# A nanobody interface on cyprinoid interleukin-21

The nanobody covered a surface of interleukin-21 from Cyprinoidei formed by the target's C-terminal tail, an adjoining hydrophobic patch, and neighboring helices and loops. All structures and effects described here were computed, and none was confirmed by experiment.

Target sequence: MKASVCFAFAVVCWFAAQAEESPKYLFLKKVMNELDRINNGLETNKSITLNSPTINDLEDCCVKSALNCFQSKVLYLPVVDSKLKTLQKIIQKELLKIVNRVPNCKPKELEKAQCKQCDSYKEVDSQTFVKNLKTLLQKMYAS

Starting nanobody: QVQLVESGGGLVQPGRSLRLSCAASGYIGSFAEMAWYRQAPGKQRELVASIFGRRSTNYADSVKGRFTISRDNGKNTVYLQMNSLKPEDTAVYYCNVALLDYWGQGTQVTVSS

A model of the two together, with the target as the first chain:
Amino acid sequence: MKASVCFAFAVVCWFAAQAEESPKYLFLKKVMNELDRINNGLETNKSITLNSPTINDLEDCCVKSALNCFQSKVLYLPVVDSKLKTLQKIIQKELLKIVNRVPNCKPKELEKAQCKQCDSYKEVDSQTFVKNLKTLLQKMYAS
Amino acid sequence: QVQLVESGGGLVQPGRSLRLSCAASGYIGSFAEMAWYRQAPGKQRELVASIFGRRSTNYADSVKGRFTISRDNGKNTVYLQMNSLKPEDTAVYYCNVALLDYWGQGTQVTVSS
Repeated sequence: MKASVCFAFAVVCWFAAQAEESPKYLFLKKVMNELDRINNGLETNKSITLNSPTINDLEDCCVKSALNCFQSKVLYLPVVDSKLKTLQKIIQKELLKIVNRVPNCKPKELEKAQCKQCDSYKEVDSQTFVKNLKTLLQKMYAS
Repeated sequence: QVQLVESGGGLVQPGRSLRLSCAASGYIGSFAEMAWYRQAPGKQRELVASIFGRRSTNYADSVKGRFTISRDNGKNTVYLQMNSLKPEDTAVYYCNVALLDYWGQGTQVTVSS
């Protein structure tokens, strides 16, 4: 019974009962939905590959540089129409805002992490690129 | 919706230790930033400690060397180990997912002789 738990945790229950998502959560969700639109509009007749960070083995201190790598490459996704090209530019700017919110690691931690340069990541097809970017954003997420 | 539940507060004597826990219901990504804040009566809420991933931590100057933040991703829990407690540490302590602005209900810590 949710009501009995609410008395013990009134503040938490109040937030849950209001069910209003934070603006920062909604921003991340918006970007992921926009990436779905890009994915649905990818040109299938072009064989474009893009450097893509791998997420499963990504070091914490490399999250910022990996997201920067995605941000720098998102404009090269081959989309079918001009509305989607405009959306790519919007997504690029939104990703930069997310990059800027990722905490900086201390210099010694960053040096130890030995983050890959963007061009050192393996190239993948456009659908995989979008999937990898969404996976990274999901890991920064709470729901 | 994610919900955050703090526990582990209480009344302790100066110099003693407490360990606060923040249990999350729902999904918390491994790259989410989590933090502890505190608010003393009549004061503004202040950052105590934050953790990004597993090892990137930051601390308020007033608690450096005494408090340790850590995260157990397997249990979806963040901890604040508070050693060498002082009366000025008396406050309600809140857990937070910093990027998403989700907050717990708070747990009272009272340090008095």

Numbering is sequential along each chain and follows no antibody scheme. Mutations always refer to the binder. At the start, CDR1 ran along target residues Q138 to S143, CDR2 lay near target D60 and P103, and CDR3 reached target S22, Y25 and R101. Each variant was compared with the working design, the best one up to that point.

## CDR1 and CDR3 around the target's termini

G26D+Y27I was computed to be unfavorable. Binder D26 packed against target S143, which glycine had only grazed. Binder I27 kept the backbone hydrogen bond to that serine but lost tyrosine's hydrogen bond to target Q138 and its packing on Q138 and Y141. The backbone bond from binder G29 to target Y141 also disappeared, suggesting a looser hold on the tail.

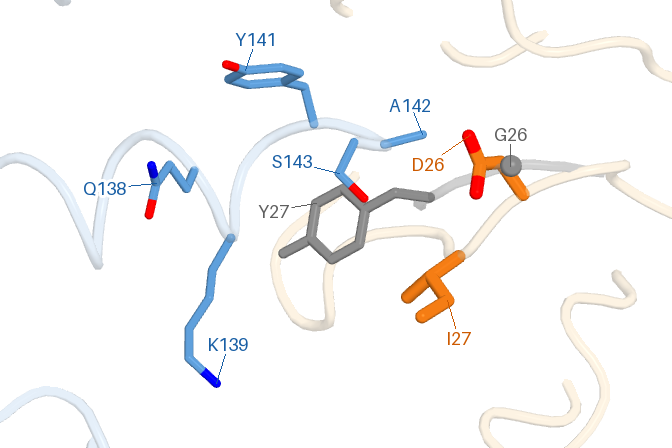
Binder mutations G26D and Y27I near target Q138, Y141 and S143, with old side chains in gray, new ones in orange and target residues in blue. Dashes in these pictures mark polar contacts in a single prediction; the text goes by what most predictions agree on, which may be fewer bonds.

With L99I+Y102I, the modelled interface improved. Binder L99 had packed on target R101 and M140; I99 gave up the methionine contact but added a backbone hydrogen bond to the arginine. Binder I102 packed on target Y25, which tyrosine had scarcely reached. Binder Q1 gained hydrogen bonds to target E21 and S22, while binder Y27 lost its packing on target Q138. The branched side chains may have seated CDR3 better, although their contributions could not be separated. This variant became the working design.

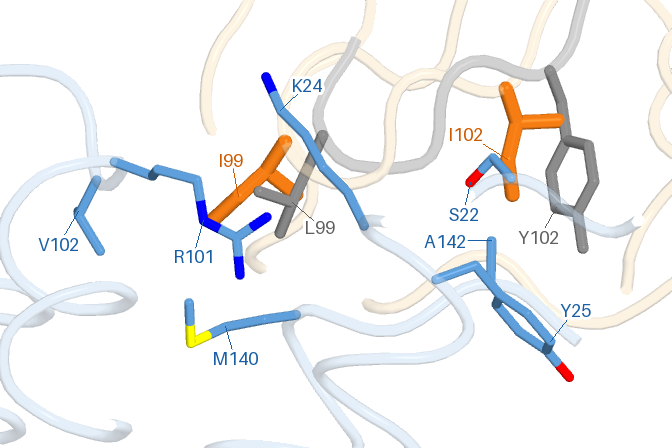
L99I and Y102I beside target Y25, R101 and M140.

## CDR1 and CDR2 at the hydrophobic patch and tail

G29S+F31Y was predicted to be deleterious. Binder Y31 retained phenylalanine's packing on target L58, D60, V63, L136, K139 and M140, and hydrogen-bonded to the backbone of target I55 and L58. Binder S29 bonded to the backbone of target K139. However, binder positions 29, 30 and 31 all lost their backbone-to-backbone bonds with the tail, and binder R55 approached the like-charged target K112. The new polar contacts apparently did not repay the disrupted pairing.

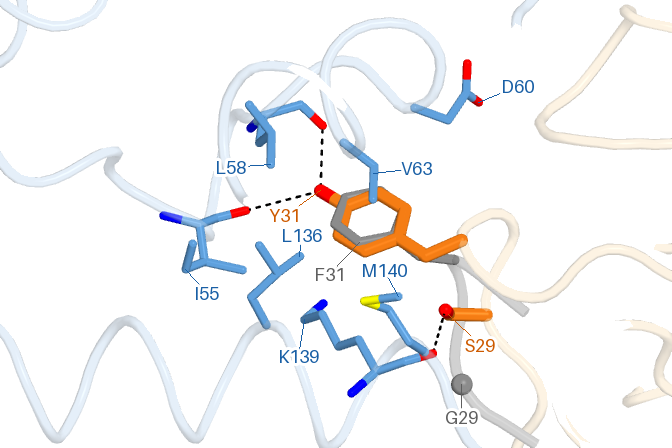
G29S and F31Y with target I55, L58, V63, K139 and M140.

The modelled interface deteriorated sharply with G26Y+F31G, and no reliable binding pose emerged. Glycine removed the binder ring that had filled the patch around target L58, V63, L136 and M140. That loss was a likely cause, though bulk at binder position 26, beside target S143, may have contributed.

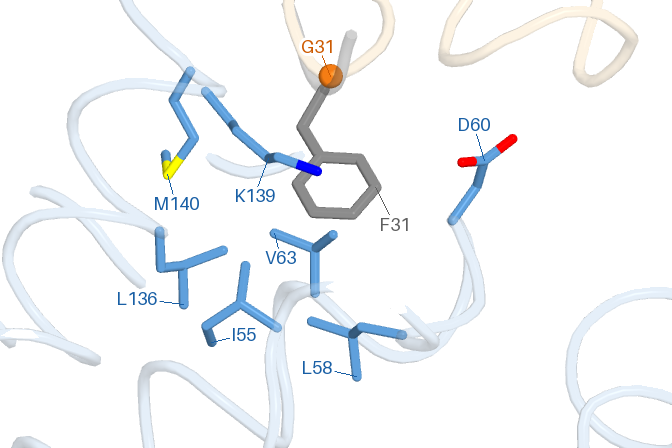
F31G laid onto the working design's pose, among target L58, V63, L136 and M140.

For Y27S+S56G, the modelled interaction got weaker. Binder S27 lost the backbone bond to target S143 and only brushed the end of the tail. In CDR2, G56 could not replace serine's hydrogen bond to target E109, and binder T57 lost its backbone bond to target K106. A new salt bridge between binder R55 and target E59 evidently fell short of compensating.

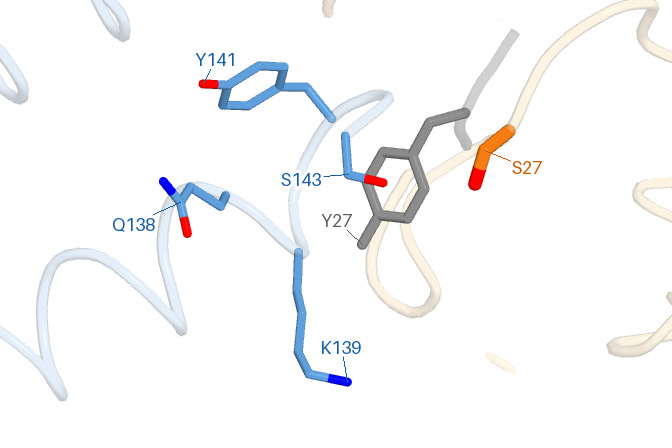
Y27S next to target Q138, Y141 and S143.

S30Q+F52V was computed to be unfavorable. Binder Q30 preserved the backbone bond to target K139 and added another hydrogen bond to it. Binder F52 had covered target D60, V63, V102 and P103, whereas V52 made only marginal contact, and the bond from binder S56 to target E109 was lost. Valine was probably too short to span this largely nonpolar surface.

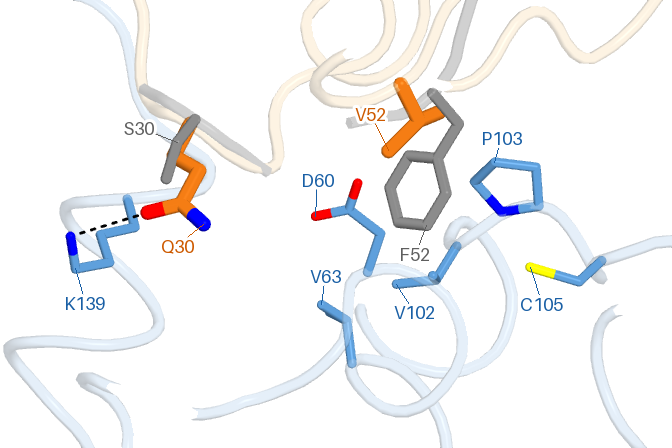
S30Q and F52V with target D60, V63, V102, P103 and K139.

## The binder loops along the C-terminal tail

Y27W+G29Q was predicted to be strongly deleterious, and the complex could not be modelled with confidence. The original binder residues had paired through their backbones with target S143 and Y141, respectively. Larger side chains may have crowded this close approach between the chains.

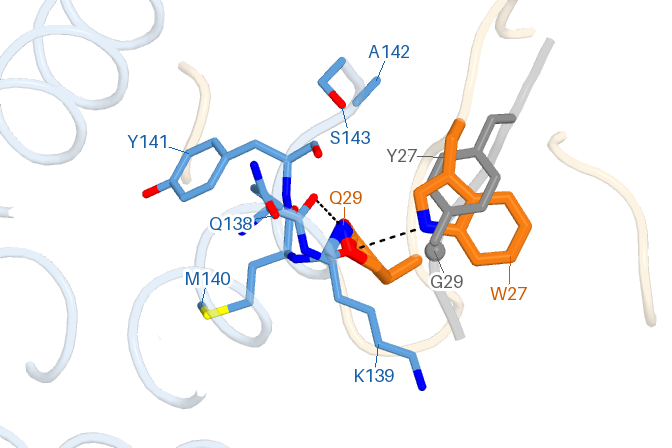
Y27W and G29Q along target residues Q138 to S143.

With G26T+G29W, the modelled interaction became much weaker and the pose uncertain. Binder G26 had made little contact, while G29 had bonded to target Y141. Glycine permits backbone angles that other residues adopt poorly, so replacing both may have distorted CDR1, in addition to any crowding by tryptophan.

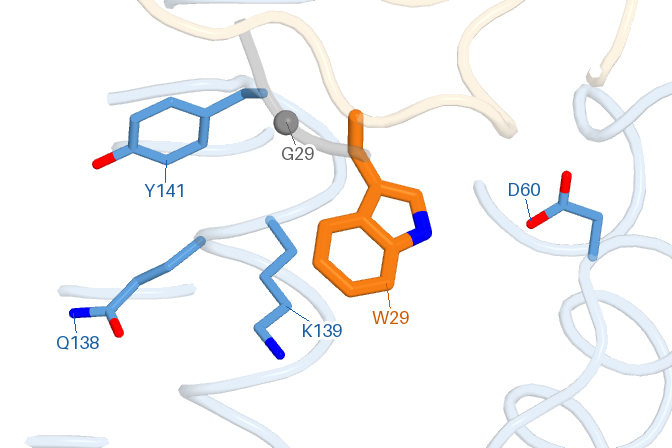
G29W near target Q138, K139 and Y141.

G29N+L100F was computed to be highly unfavorable, leaving no dependable pose. Besides altering the glycine paired with target Y141, it replaced a CDR3 leucine that had packed among target Y25, L28, Y141 and A142 and bonded through its backbone to target S22. A rigid ring may fit that site poorly, but either mutation could have been responsible.

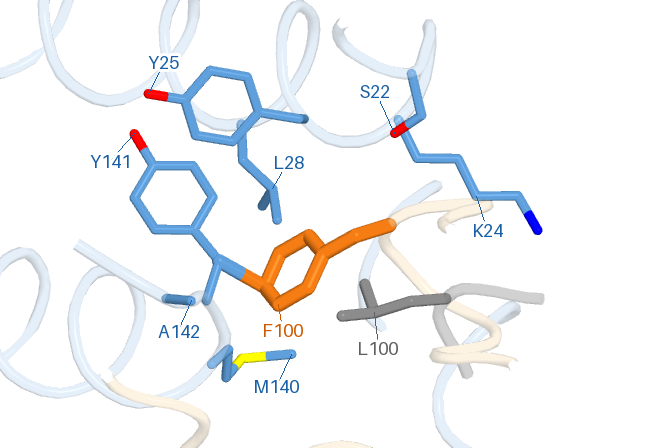
L100F among target Y25, L28, Y141 and A142.

The modelled interface deteriorated severely with G29S+R54P, and the binder could not be placed reliably. Binder R54 had made a backbone hydrogen bond to target D60; proline lacks an amide hydrogen and restricts loop shape. Because G29S had retained a pose when paired with F31Y, the proline probably added to the damage.

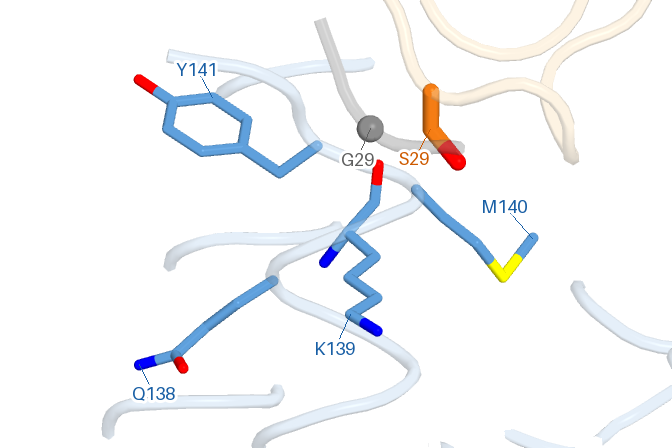
G29S beside target K139, M140 and Y141.

G29L+F52Y was predicted to be very deleterious and yielded no trustworthy pose. Leucine added bulk where binder G29 had met target Y141, and tyrosine added a hydroxyl to the ring lying on target V63, V102 and P103. Given the other variants at position 29, leucine was the likelier cause, leaving the effect of tyrosine unresolved.

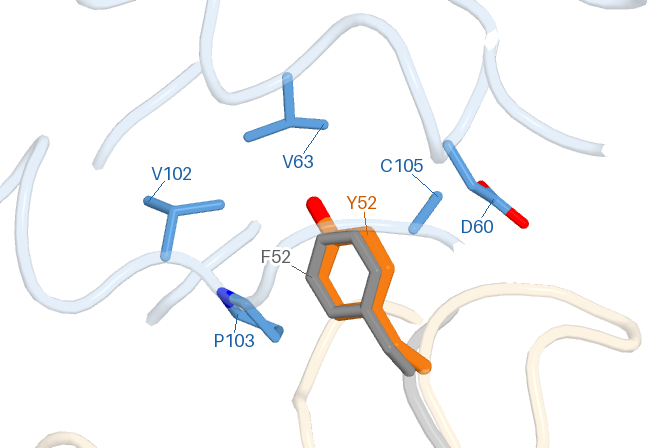
F52Y laid onto the working design's pose, near target D60, V63, V102 and P103.

## CDR1 and CDR3 near target M140 and R101

A32N+D101E was predicted to be beneficial. Binder A32 had bonded through its backbone to target K139; N32 instead hydrogen-bonded to the backbone of target M140 and Y141 and packed on M140. Binder D101 had packed only on target K24. The longer E101 kept that contact, formed a salt bridge with target R101 and added a backbone bond to target S22. Binder I99 shifted its packing from target R101 to M140, and binder F31 lost its packing on target D60. Both new side chains plausibly helped by reaching polar partners their predecessors could not. The pair was carried into the working design.

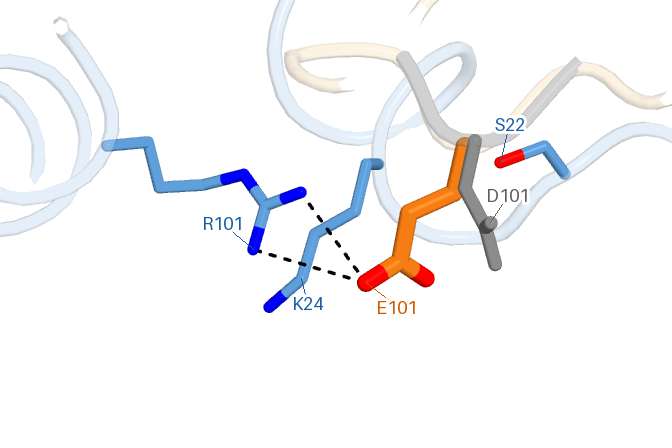
D101E with target S22, K24 and R101.

With E33V+L100E, the modelled interaction weakened. Binder V33 packed on target P103, as glutamate had. Binder E100 still touched target Y25 and hydrogen-bonded to the backbone of target A142, but lost leucine's packing on target L28 and Y141 and its backbone bond to target S22. Binder Q1 also released target E21 and S22. Although binder E101 gained a salt bridge to target K24, placing a charge in the leucine's nonpolar site was the probable cost.

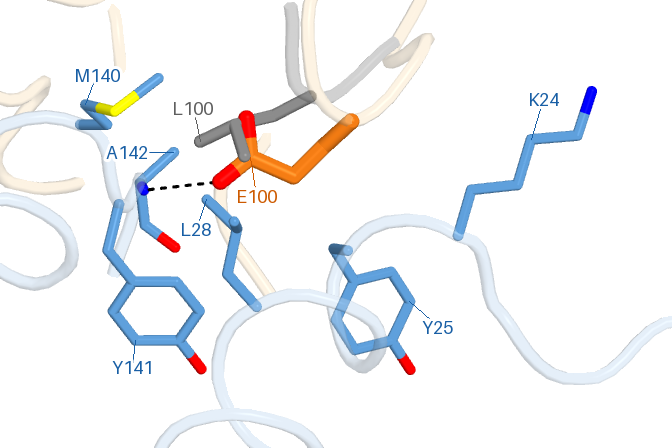
L100E among target Y25, L28, Y141 and A142.

## CDR1 and CDR2 at the tail and the P103 loop

G29R+S56G was computed to be strongly unfavorable, with no well-defined pose. The replaced binder residues had hydrogen-bonded to target Y141 and E109, respectively. S56G had been compatible with a pose in an earlier variant, which pointed toward the long, charged arginine at position 29 as the larger problem.

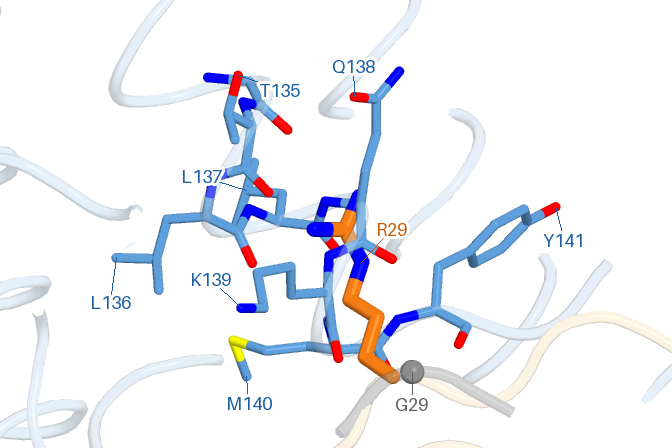
G29R laid onto the working design's pose, beside target residues K134 to Y141.

The modelled interface deteriorated greatly with N32P+F52M, and the pose became unreliable. Proline could not supply the bonds that binder N32 had made to the backbone of target M140 and Y141, and may have bent CDR1. Methionine replaced the flat ring on target V63, V102 and P103 with a flexible chain. The two effects could not be distinguished.

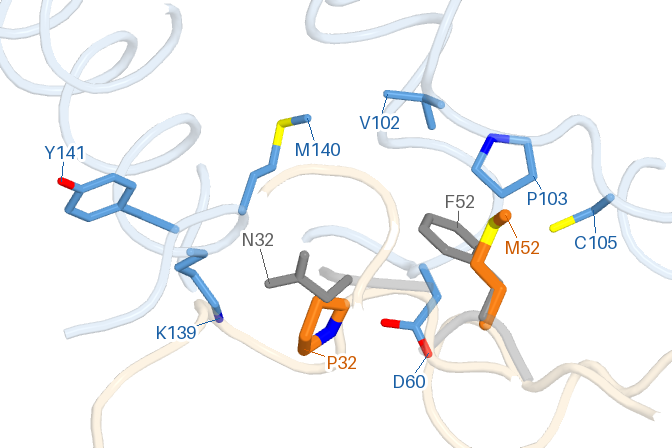
N32P and F52M laid onto the working design's pose, with target V102, P103, M140 and Y141.

## The resulting interface

The best design carried A32N+L99I+D101E+Y102I. Its interface was modelled with confidence and was predicted to be far better than the starting one.

Final nanobody: QVQLVESGGGLVQPGRSLRLSCAASGYIGSFNEMAWYRQAPGKQRELVASIFGRRSTNYADSVKGRFTISRDNGKNTVYLQMNSLKPEDTAVYYCNVAILEIWGQGTQVTVSS

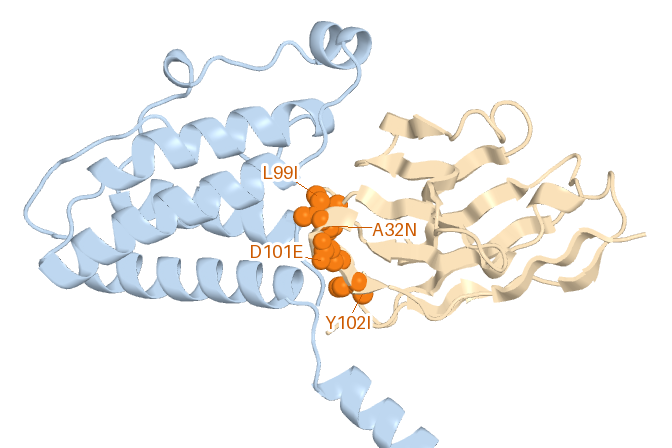
The final complex, with the target in pale blue, the binder in pale orange and side chains that differ from the start as orange spheres.

Since mutations came in pairs, preferences at single positions remained inferences. The predictions favored a CDR1 whose backbone paired with the target's tail at K139, Y141 and S143, with tyrosine at binder position 27, glycine at 29 and an asparagine at 32 that could bond to the tail. They favored hydrophobic side chains at three binder positions: F31 on target L58, V63, L136 and M140; F52 on target V63, V102 and P103; and L100 against target Y25, L28 and Y141. At the edges, they favored isoleucines at binder positions 99 and 102, a glutamate at 101 long enough to reach target R101, and a serine at 56 to bond with target E109.

The predictions disfavored every variant that replaced binder G26 or G29, shrank the aromatic residues at 27, 31 or 52, put a charge or ring at 100, or introduced proline at 32 or 54. Added hydrogen bonds did not rescue variants that lost backbone pairing or nonpolar packing.